Mutations in a minibinder against a HEAT repeat-containing protein

The target is a HEAT repeat-containing protein from Alphaproteobacteria, or possibly one domain of it. The binding site is largely helical, with exposed aromatic side chains bordered by arginines.

Target sequence: MPSGLDRHIQEFDGQNITVLAEARVACGSAPGYLEELVALCADPRASVADGATWILKAELEDGLALPQEMTARLVASLGDLPSWQARLHLCQSVEALDLSADQAETVIRWAQALSNHDRPFLRAWSLHVIVTLARRFDSHRAEAEAALAAAEADPAASVRARARRLH

Starting sequence of the 74-residue binder: MRKELIKELIEAFKAGRFDEVLEIAAELSEELEEESEDEDKMEELNTMINQIEFSGGRREDLAEDLVAFIVDID

Predicted starting complex, target first:
């Protein structure tokens, strides 16, 4: 089961991204890598979850097609993410996932709970999730329109900029 | 000095020179950390900088987020 990923991520201090890039190289060919990676995304230790979700985001950006079983586990764990960084990484990752309509609904509801977060960067990316999934599944149109309208009036310029980019 | 760096940041972004955006933002982050007690804002800023540095294909998108954030916290 273990690819050694847990051990490598434990060296992550919350800031040194090079440790995470090295973990991908060291562990990425081992059997069980994706299963361990997805499990660690919801690890209760914030620095571990931050590192694992960063690695997952990087794998998806590099073209990983996450298997359906792992996608289902990831979606089921969204409520257990321990930190704002882990949540941010997931918001940036979900558009690369092959989601069912039911999974997309779950992700949209999860993102809606983040739309009032104190951190503008997380609010902005929660908006990204709501709008992109609503469009992809041709669903939740009223919720997406309401989220965009609220974001256009957000006090943070970064949220307003994201809303304009999504428009 | 900080105002001049922010002006240069905006100019680099408008010119599409995203490597310069990253370099200037890193310099601004160092200045702001020395002056700021708002740990949450600095954590957020450094998260944005790291994402641009290690981005595979979202540099313009993330750079716009970053520039808007820096203008807000100045």
């Amino acid at each position: 089961m273990p690819s050694g990923l847990d051990r490598h991520i434990q060296e992550f201090d919350g800031q040194n991204i090079t440790v995470l890039a090295e973990a991908r190289v060291a562990c990425g060919s081992a059997p069980g890598y994706l299963e361990e990676l997805v499990a660690l995304c919801a690890d209760p230790r914030a620095s571990v979850a931050d590192g694992a979700t960063w690695i997952l985001k990087a794998e998806l950006e590099d073209g990983l097609a996450l298997p359906q079983e792992m996608t289902a586990r990831l979606v089921a764990s969204l409520g257990d993410l321990p930190s704002w960084q882990a949540r941010l990484h997931l918001c940036q990752s979900v558009e690369a996932l092959d989601l069912s309509a039911d999974q997309a609904e779950t992700v949209i509801r999860w993102a809606q709970a983040l739309s009032n977060h104190d951190r503008p960067f997380l609010r902005a990316w929660s908006l990204h999730v709501i709008v992109t999934l609503a469009r992809r599944f041709d669903s939740h149109r009223a919720e997406a329109e309401a989220a965009l309208a609220a974001a256009e009036a957000d006090p943070a310029a970064s949220v307003r900029a994201r809303a304009r980019r999504l428009h | 000095m900080r105002k001049e760096l922010i002006k240069e940041l905006i100019e680099a972004f408008k010119a599409g020179r995203f490597d310069e955006v990253l370099e200037i933002a890193a310099e601004l982050s160092e200045e702001l950390e020395e002056e700021s007690e708002d740990e949450d804002k600095m954590e957020e800023l450094n998260t944005m900088i790291n994402q641009i540095e290690f981005s595979g294909g979202r540099r313009e998108d993330l750079a716009e987020d970053l520039v808007a954030f820096i203008v807000d916290i100045d």

The binder meets this site through its third and fourth helices and the loop between them. Each round mutates the parent sequence, the best binder so far, and is compared with it. All structures and outcomes come from computational prediction of the interface, not from measurement.

Round 1 changes E to D at position 44, E to A at 60 and D to A at 65, and predicted affinity is lower. In the third helix, the shorter D44 keeps the salt bridge to target R119 but no longer reaches W84 or F121. In the fourth, the alanines give up salt bridges to target R165 and R162 and a hydrogen bond to W125.

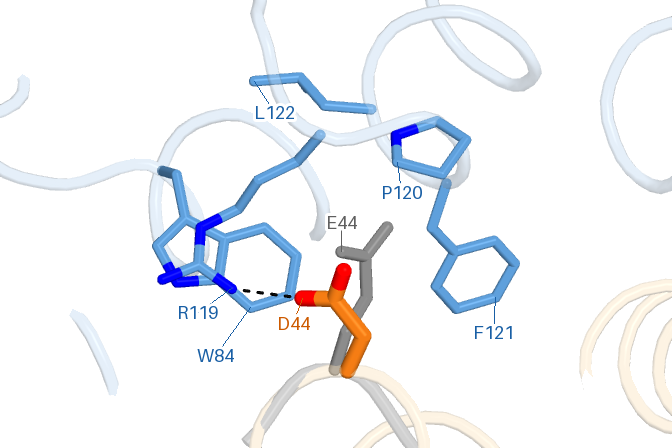
E to D at position 44 near target W84, R119 and F121, with the old side chain gray, the new orange and target residues blue. Dashes in these pictures mark polar contacts in a single prediction; the text counts only contacts that most of the models share.

Round 2 brings E to K at position 44, R to P at 58 and E to H at 60, with a large predicted loss. No reliable bound structure emerges. Lysine would put a positive charge beside target R119, and proline in the loop cannot replace arginine's salt bridge to target E95.

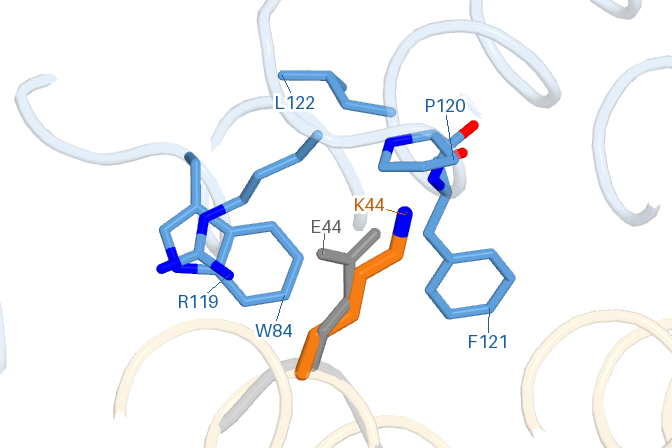
E to K at position 44, overlaid on the parent's pose, near target W84, R119 and F121.

In round 3, E to M at position 44, T to F at 47 and D to Y at 65 make predicted affinity far lower. The binder's placement becomes uncertain. The acids that paired with target R119 and R162 are gone, and phenylalanine may be too bulky beside target W84.

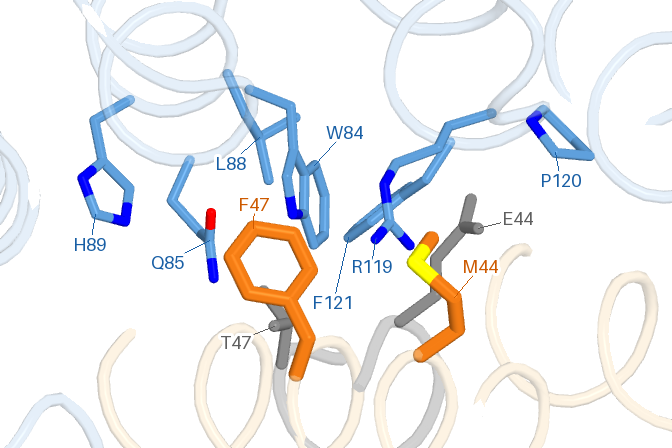
E to M at position 44 and T to F at 47, overlaid on the parent's pose, near target W84, R119 and F121.

Round 4 makes one mutation, D to E at position 65, for a predicted gain. Glutamate retains the hydrogen bond to target W125 and the salt bridge to R162, and now also lies against R162. Binder L62 gains contact with target F121. The extra methylene probably improves packing while preserving the charge pair. This variant becomes the parent sequence.

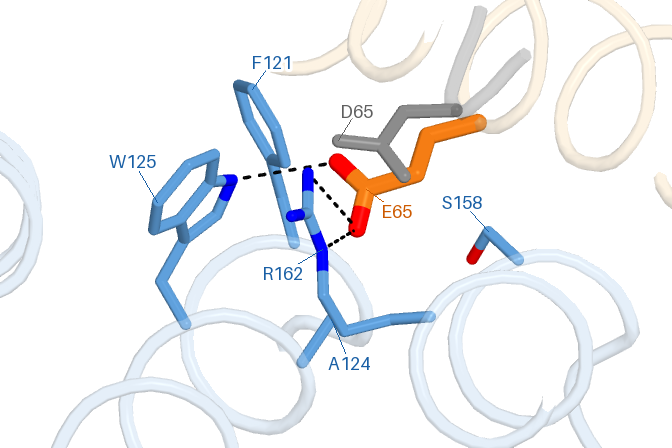
D to E at position 65 near target F121, W125 and R162.

Round 5 changes E to A at position 43, and predicted affinity is much lower. This third-helix glutamate hydrogen-bonds to target W84, rests against it and pairs with R119, whereas alanine only grazes W84. Binder E60 also loses its salt bridge to target R165. As the only mutation, it suggests that E43 is an anchor.

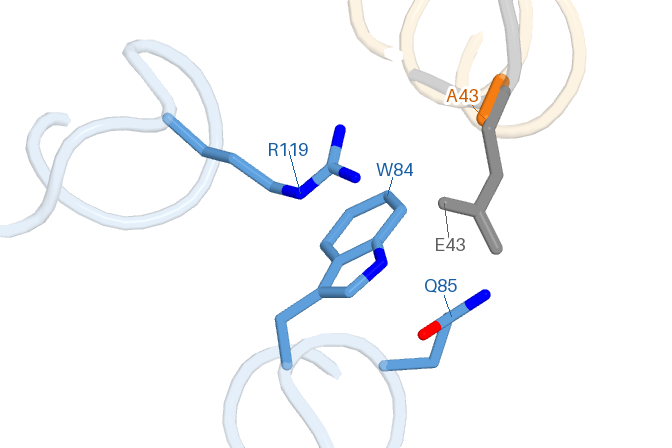
E to A at position 43 near target W84, Q85 and R119.

Round 6 combines E to T at position 43, E to K at 60 and D to A at 72, producing a large predicted loss. The model finds no dependable binding mode. Threonine cannot supply the charge pairing with target R119, lysine may repel R165, and alanine cannot reproduce the aspartate's hydrogen bond to the backbone of target A157.

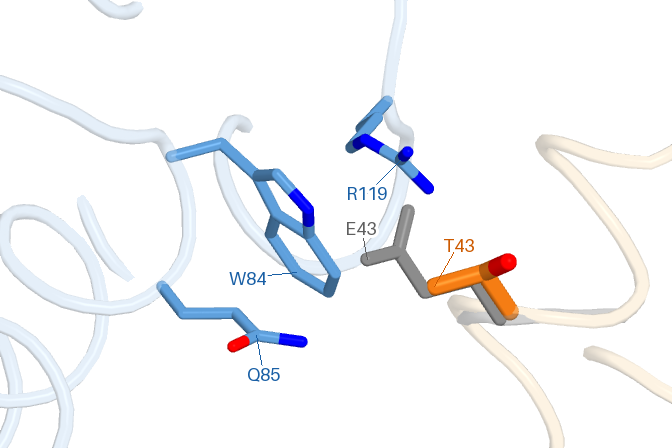
E to T at position 43, overlaid on the parent's pose, near target W84, Q85 and R119.

With E to T at position 44, R to K at 58 and D to E at 61, round 7 has lower predicted affinity. T44 hydrogen-bonds to target R119 but loses the salt bridge and the W84 contact. K58 stays positive yet loses the bonds to target E95 and the Q92 backbone, suggesting that arginine's reach and shape matter. Binder E61 still pairs with target R162.

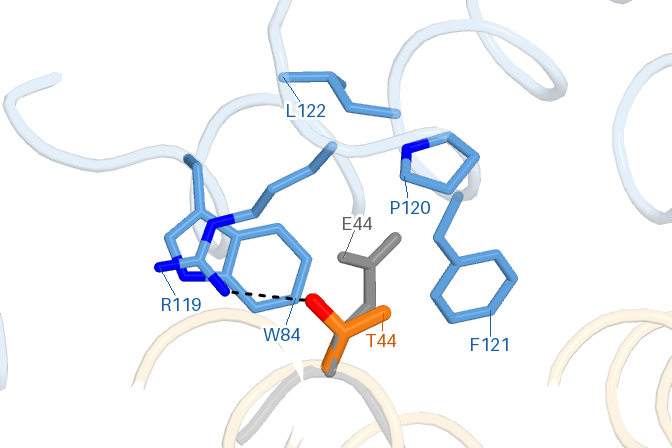
E to T at position 44 near target W84, R119 and F121.

Round 8 changes F to L at position 54 in the third helix, a predicted loss. Leucine touches target I17 and W54, as phenylalanine does, but binder R58 loses its hydrogen bond to the backbone of target Q92. The broader ring may fill this hydrophobic patch better and help position the neighboring loop.

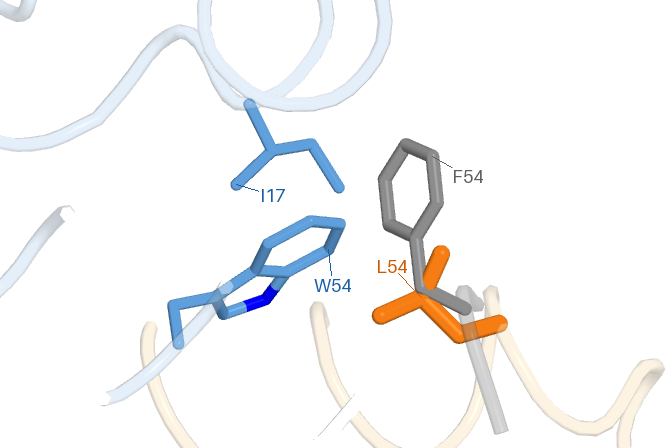
F to L at position 54 near target I17 and W54.

In round 9, E to D at position 43, E to V at 65 and D to A at 72 lower predicted affinity sharply. The bound arrangement is unresolved. Aspartate may be too short to span target W84 and R119, while valine and alanine lack the polar groups that engaged target W125, R162 and A157.

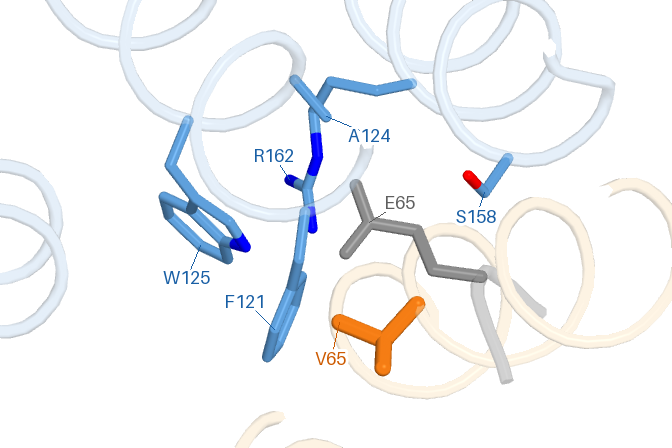
E to V at position 65, overlaid on the parent's pose, near target F121, W125 and R162.

Round 10 introduces E to D at positions 64 and 65 and A to E at 68, and the predicted loss is large. Both aspartates keep their salt bridges, but D65 no longer packs against target R162, reversing round 4. E68 shifts contact from target A157 to A161, and binder E60 loses its pairing with target R165. Crowding at 68 may contribute, though the contacts do not clearly explain so large a loss.

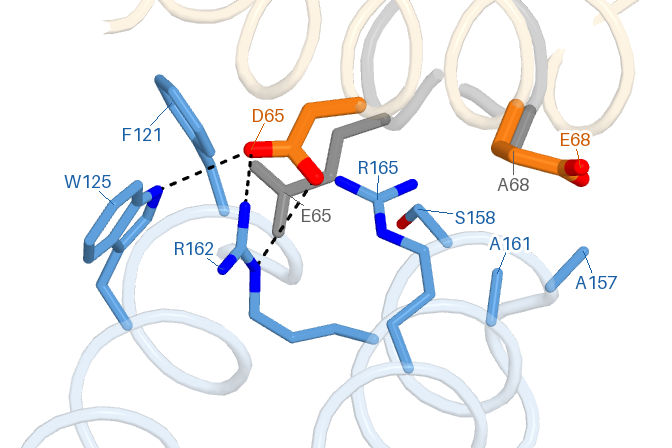
E to D at position 65 and A to E at 68 near target W125, A157, A161 and R162.

Round 11 changes F to H at position 54, R to W at 58 and D to E at 61, and predicted affinity is lower. Histidine keeps target I17 but loses target W54. Tryptophan rests on target E95, W125 and H128 without arginine's polar bonds, and binder E61 forms no salt bridge to target R162. The added aromatic contact apparently fails to compensate.

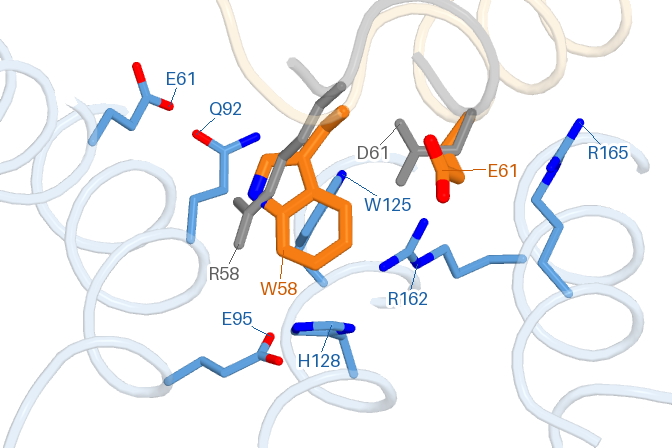
R to W at position 58 and D to E at 61 near target E95, W125, H128 and R162.

Round 12, D to S at position 61, leaves predicted affinity essentially unchanged. Serine replaces the salt bridge to target R162 with a hydrogen bond, while binder R58 gains a salt bridge to target E61. A charge here seems dispensable, perhaps because binder E65 also pairs with target R162. The parent sequence is retained.

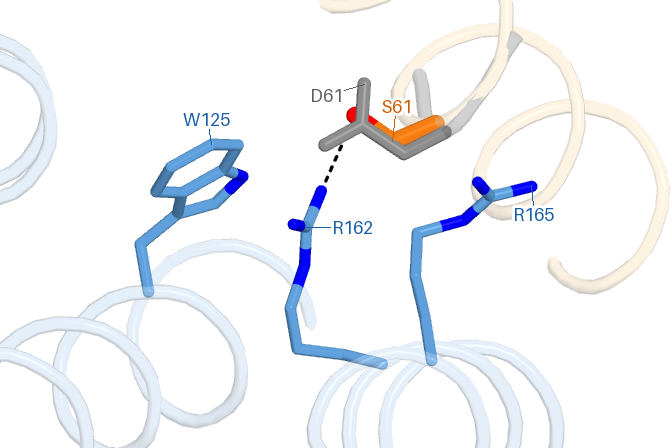
D to S at position 61 near target W125, R162 and R165.

In round 13, F to I at position 54, L to F at 62 and D to E at 72 give a large predicted loss. With no trustworthy complex, the cause is unclear. Isoleucine removes the ring beside target I17 and W54, phenylalanine may crowd target F121 and W125, and glutamate may overshoot the A157 backbone.

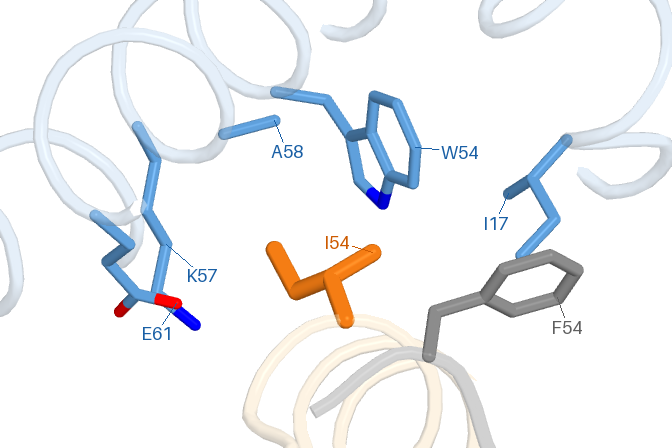
F to I at position 54, overlaid on the parent's pose, near target I17 and W54.

Round 14 changes Q to D at position 51, E to R at 60 and A to L at 68, lowering predicted affinity. D51, in the third helix, keeps its contacts with target Q92 and F121 and adds a salt bridge to K57. R60, however, loses target R165, plausibly through charge repulsion. L68 still touches target A157 and S158, but binder D72 no longer packs against A157.

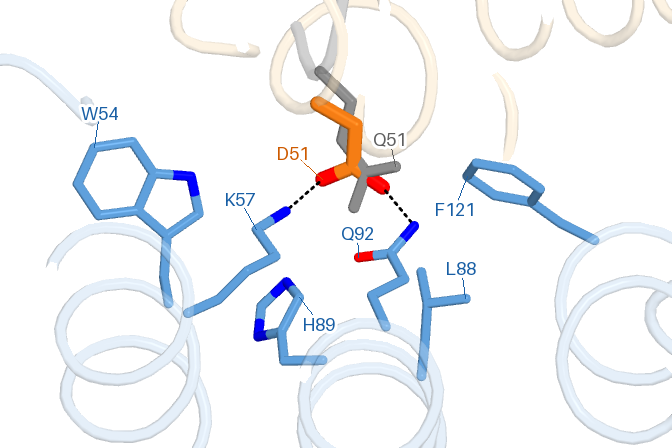
Q to D at position 51 near target K57, Q92 and F121.

Round 15 combines E to K at position 33, T to V at 47 and D to E at 61, and predicted affinity is higher. Position 33, in the second helix, has no persistent target contact either way. Valine gives up threonine's hydrogen bond to target Q85 but packs against W84, Q85 and F121. Binder E61 keeps the salt bridge to target R162, and binder R58 gains one to target E61. A nonpolar side chain of threonine's size plausibly suits the aromatic surface, but no mutation is isolated. All three enter the parent sequence.

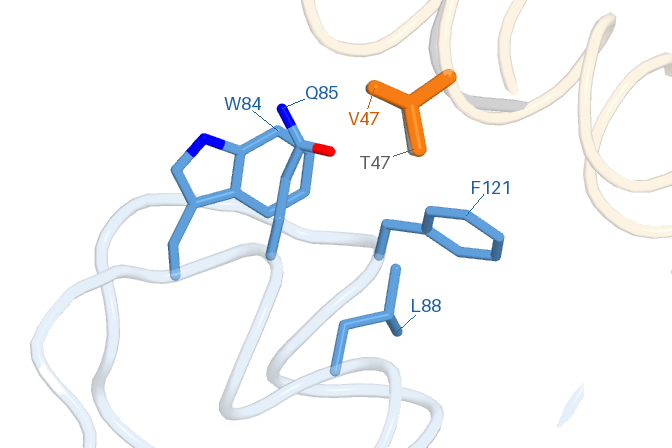
T to V at position 47 near target W84, Q85 and F121.

In round 16, R to L at position 58, E to K at 64 and D to L at 72 cause a large predicted loss. The binder cannot be placed with confidence. The leucines cannot form the side-chain bonds to target E61, E95, Q92 and A157, and lysine reverses a charge facing target R165.

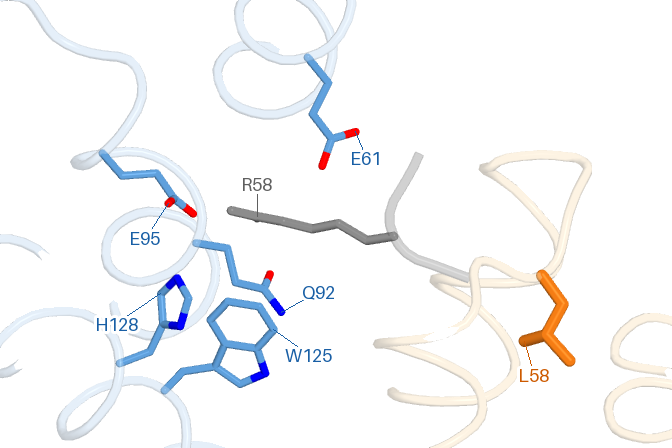
R to L at position 58, overlaid on the parent's pose, near target E61, Q92 and E95.

The best design is the round 15 variant, carrying E to K at position 33, T to V at 47, D to E at 61 and D to E at 65. Its predicted affinity is far higher than the starting binder's, and its interface is modelled with confidence.

Final sequence: MRKELIKELIEAFKAGRFDEVLEIAAELSEELKEESEDEDKMEELNVMINQIEFSGGRREELAEELVAFIVDID

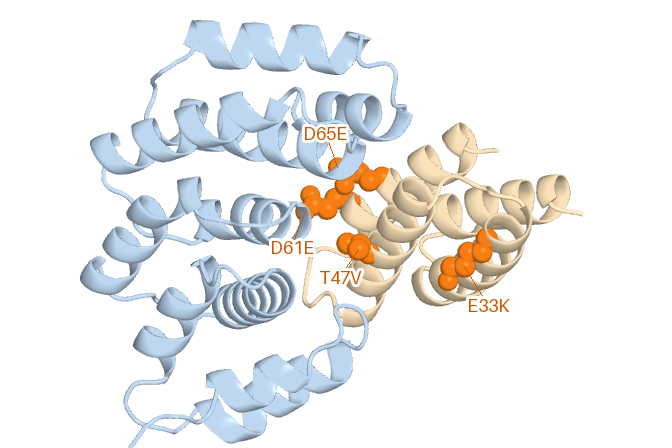
The final complex, with the target pale blue, the binder pale orange and side chains that differ from the start as orange spheres.

For this target, the predictions favor a nonpolar center bordered by long acidic side chains. Binder E43 and E44 engage target W84 and R119, while binder E65 joins target W125 and R162. Between them, binder V47, M48 and L62 cover target F121, and binder F54 suits target I17 and W54. Single mutations support E43, F54 and E65, and show that position 61 tolerates serine.

Evidence from combined mutations is less certain, but favors glutamate at binder position 44, arginine at 58 facing the target's glutamates, acids at 60 and 64 near target R165, and alanine at 68 and aspartate at 72 beside target A157. The predictions argue against shortening or neutralizing the glutamates at 43, 44 and 65, placing positive charges opposite the target's arginines, or adding bulk at 47, 62 and 68.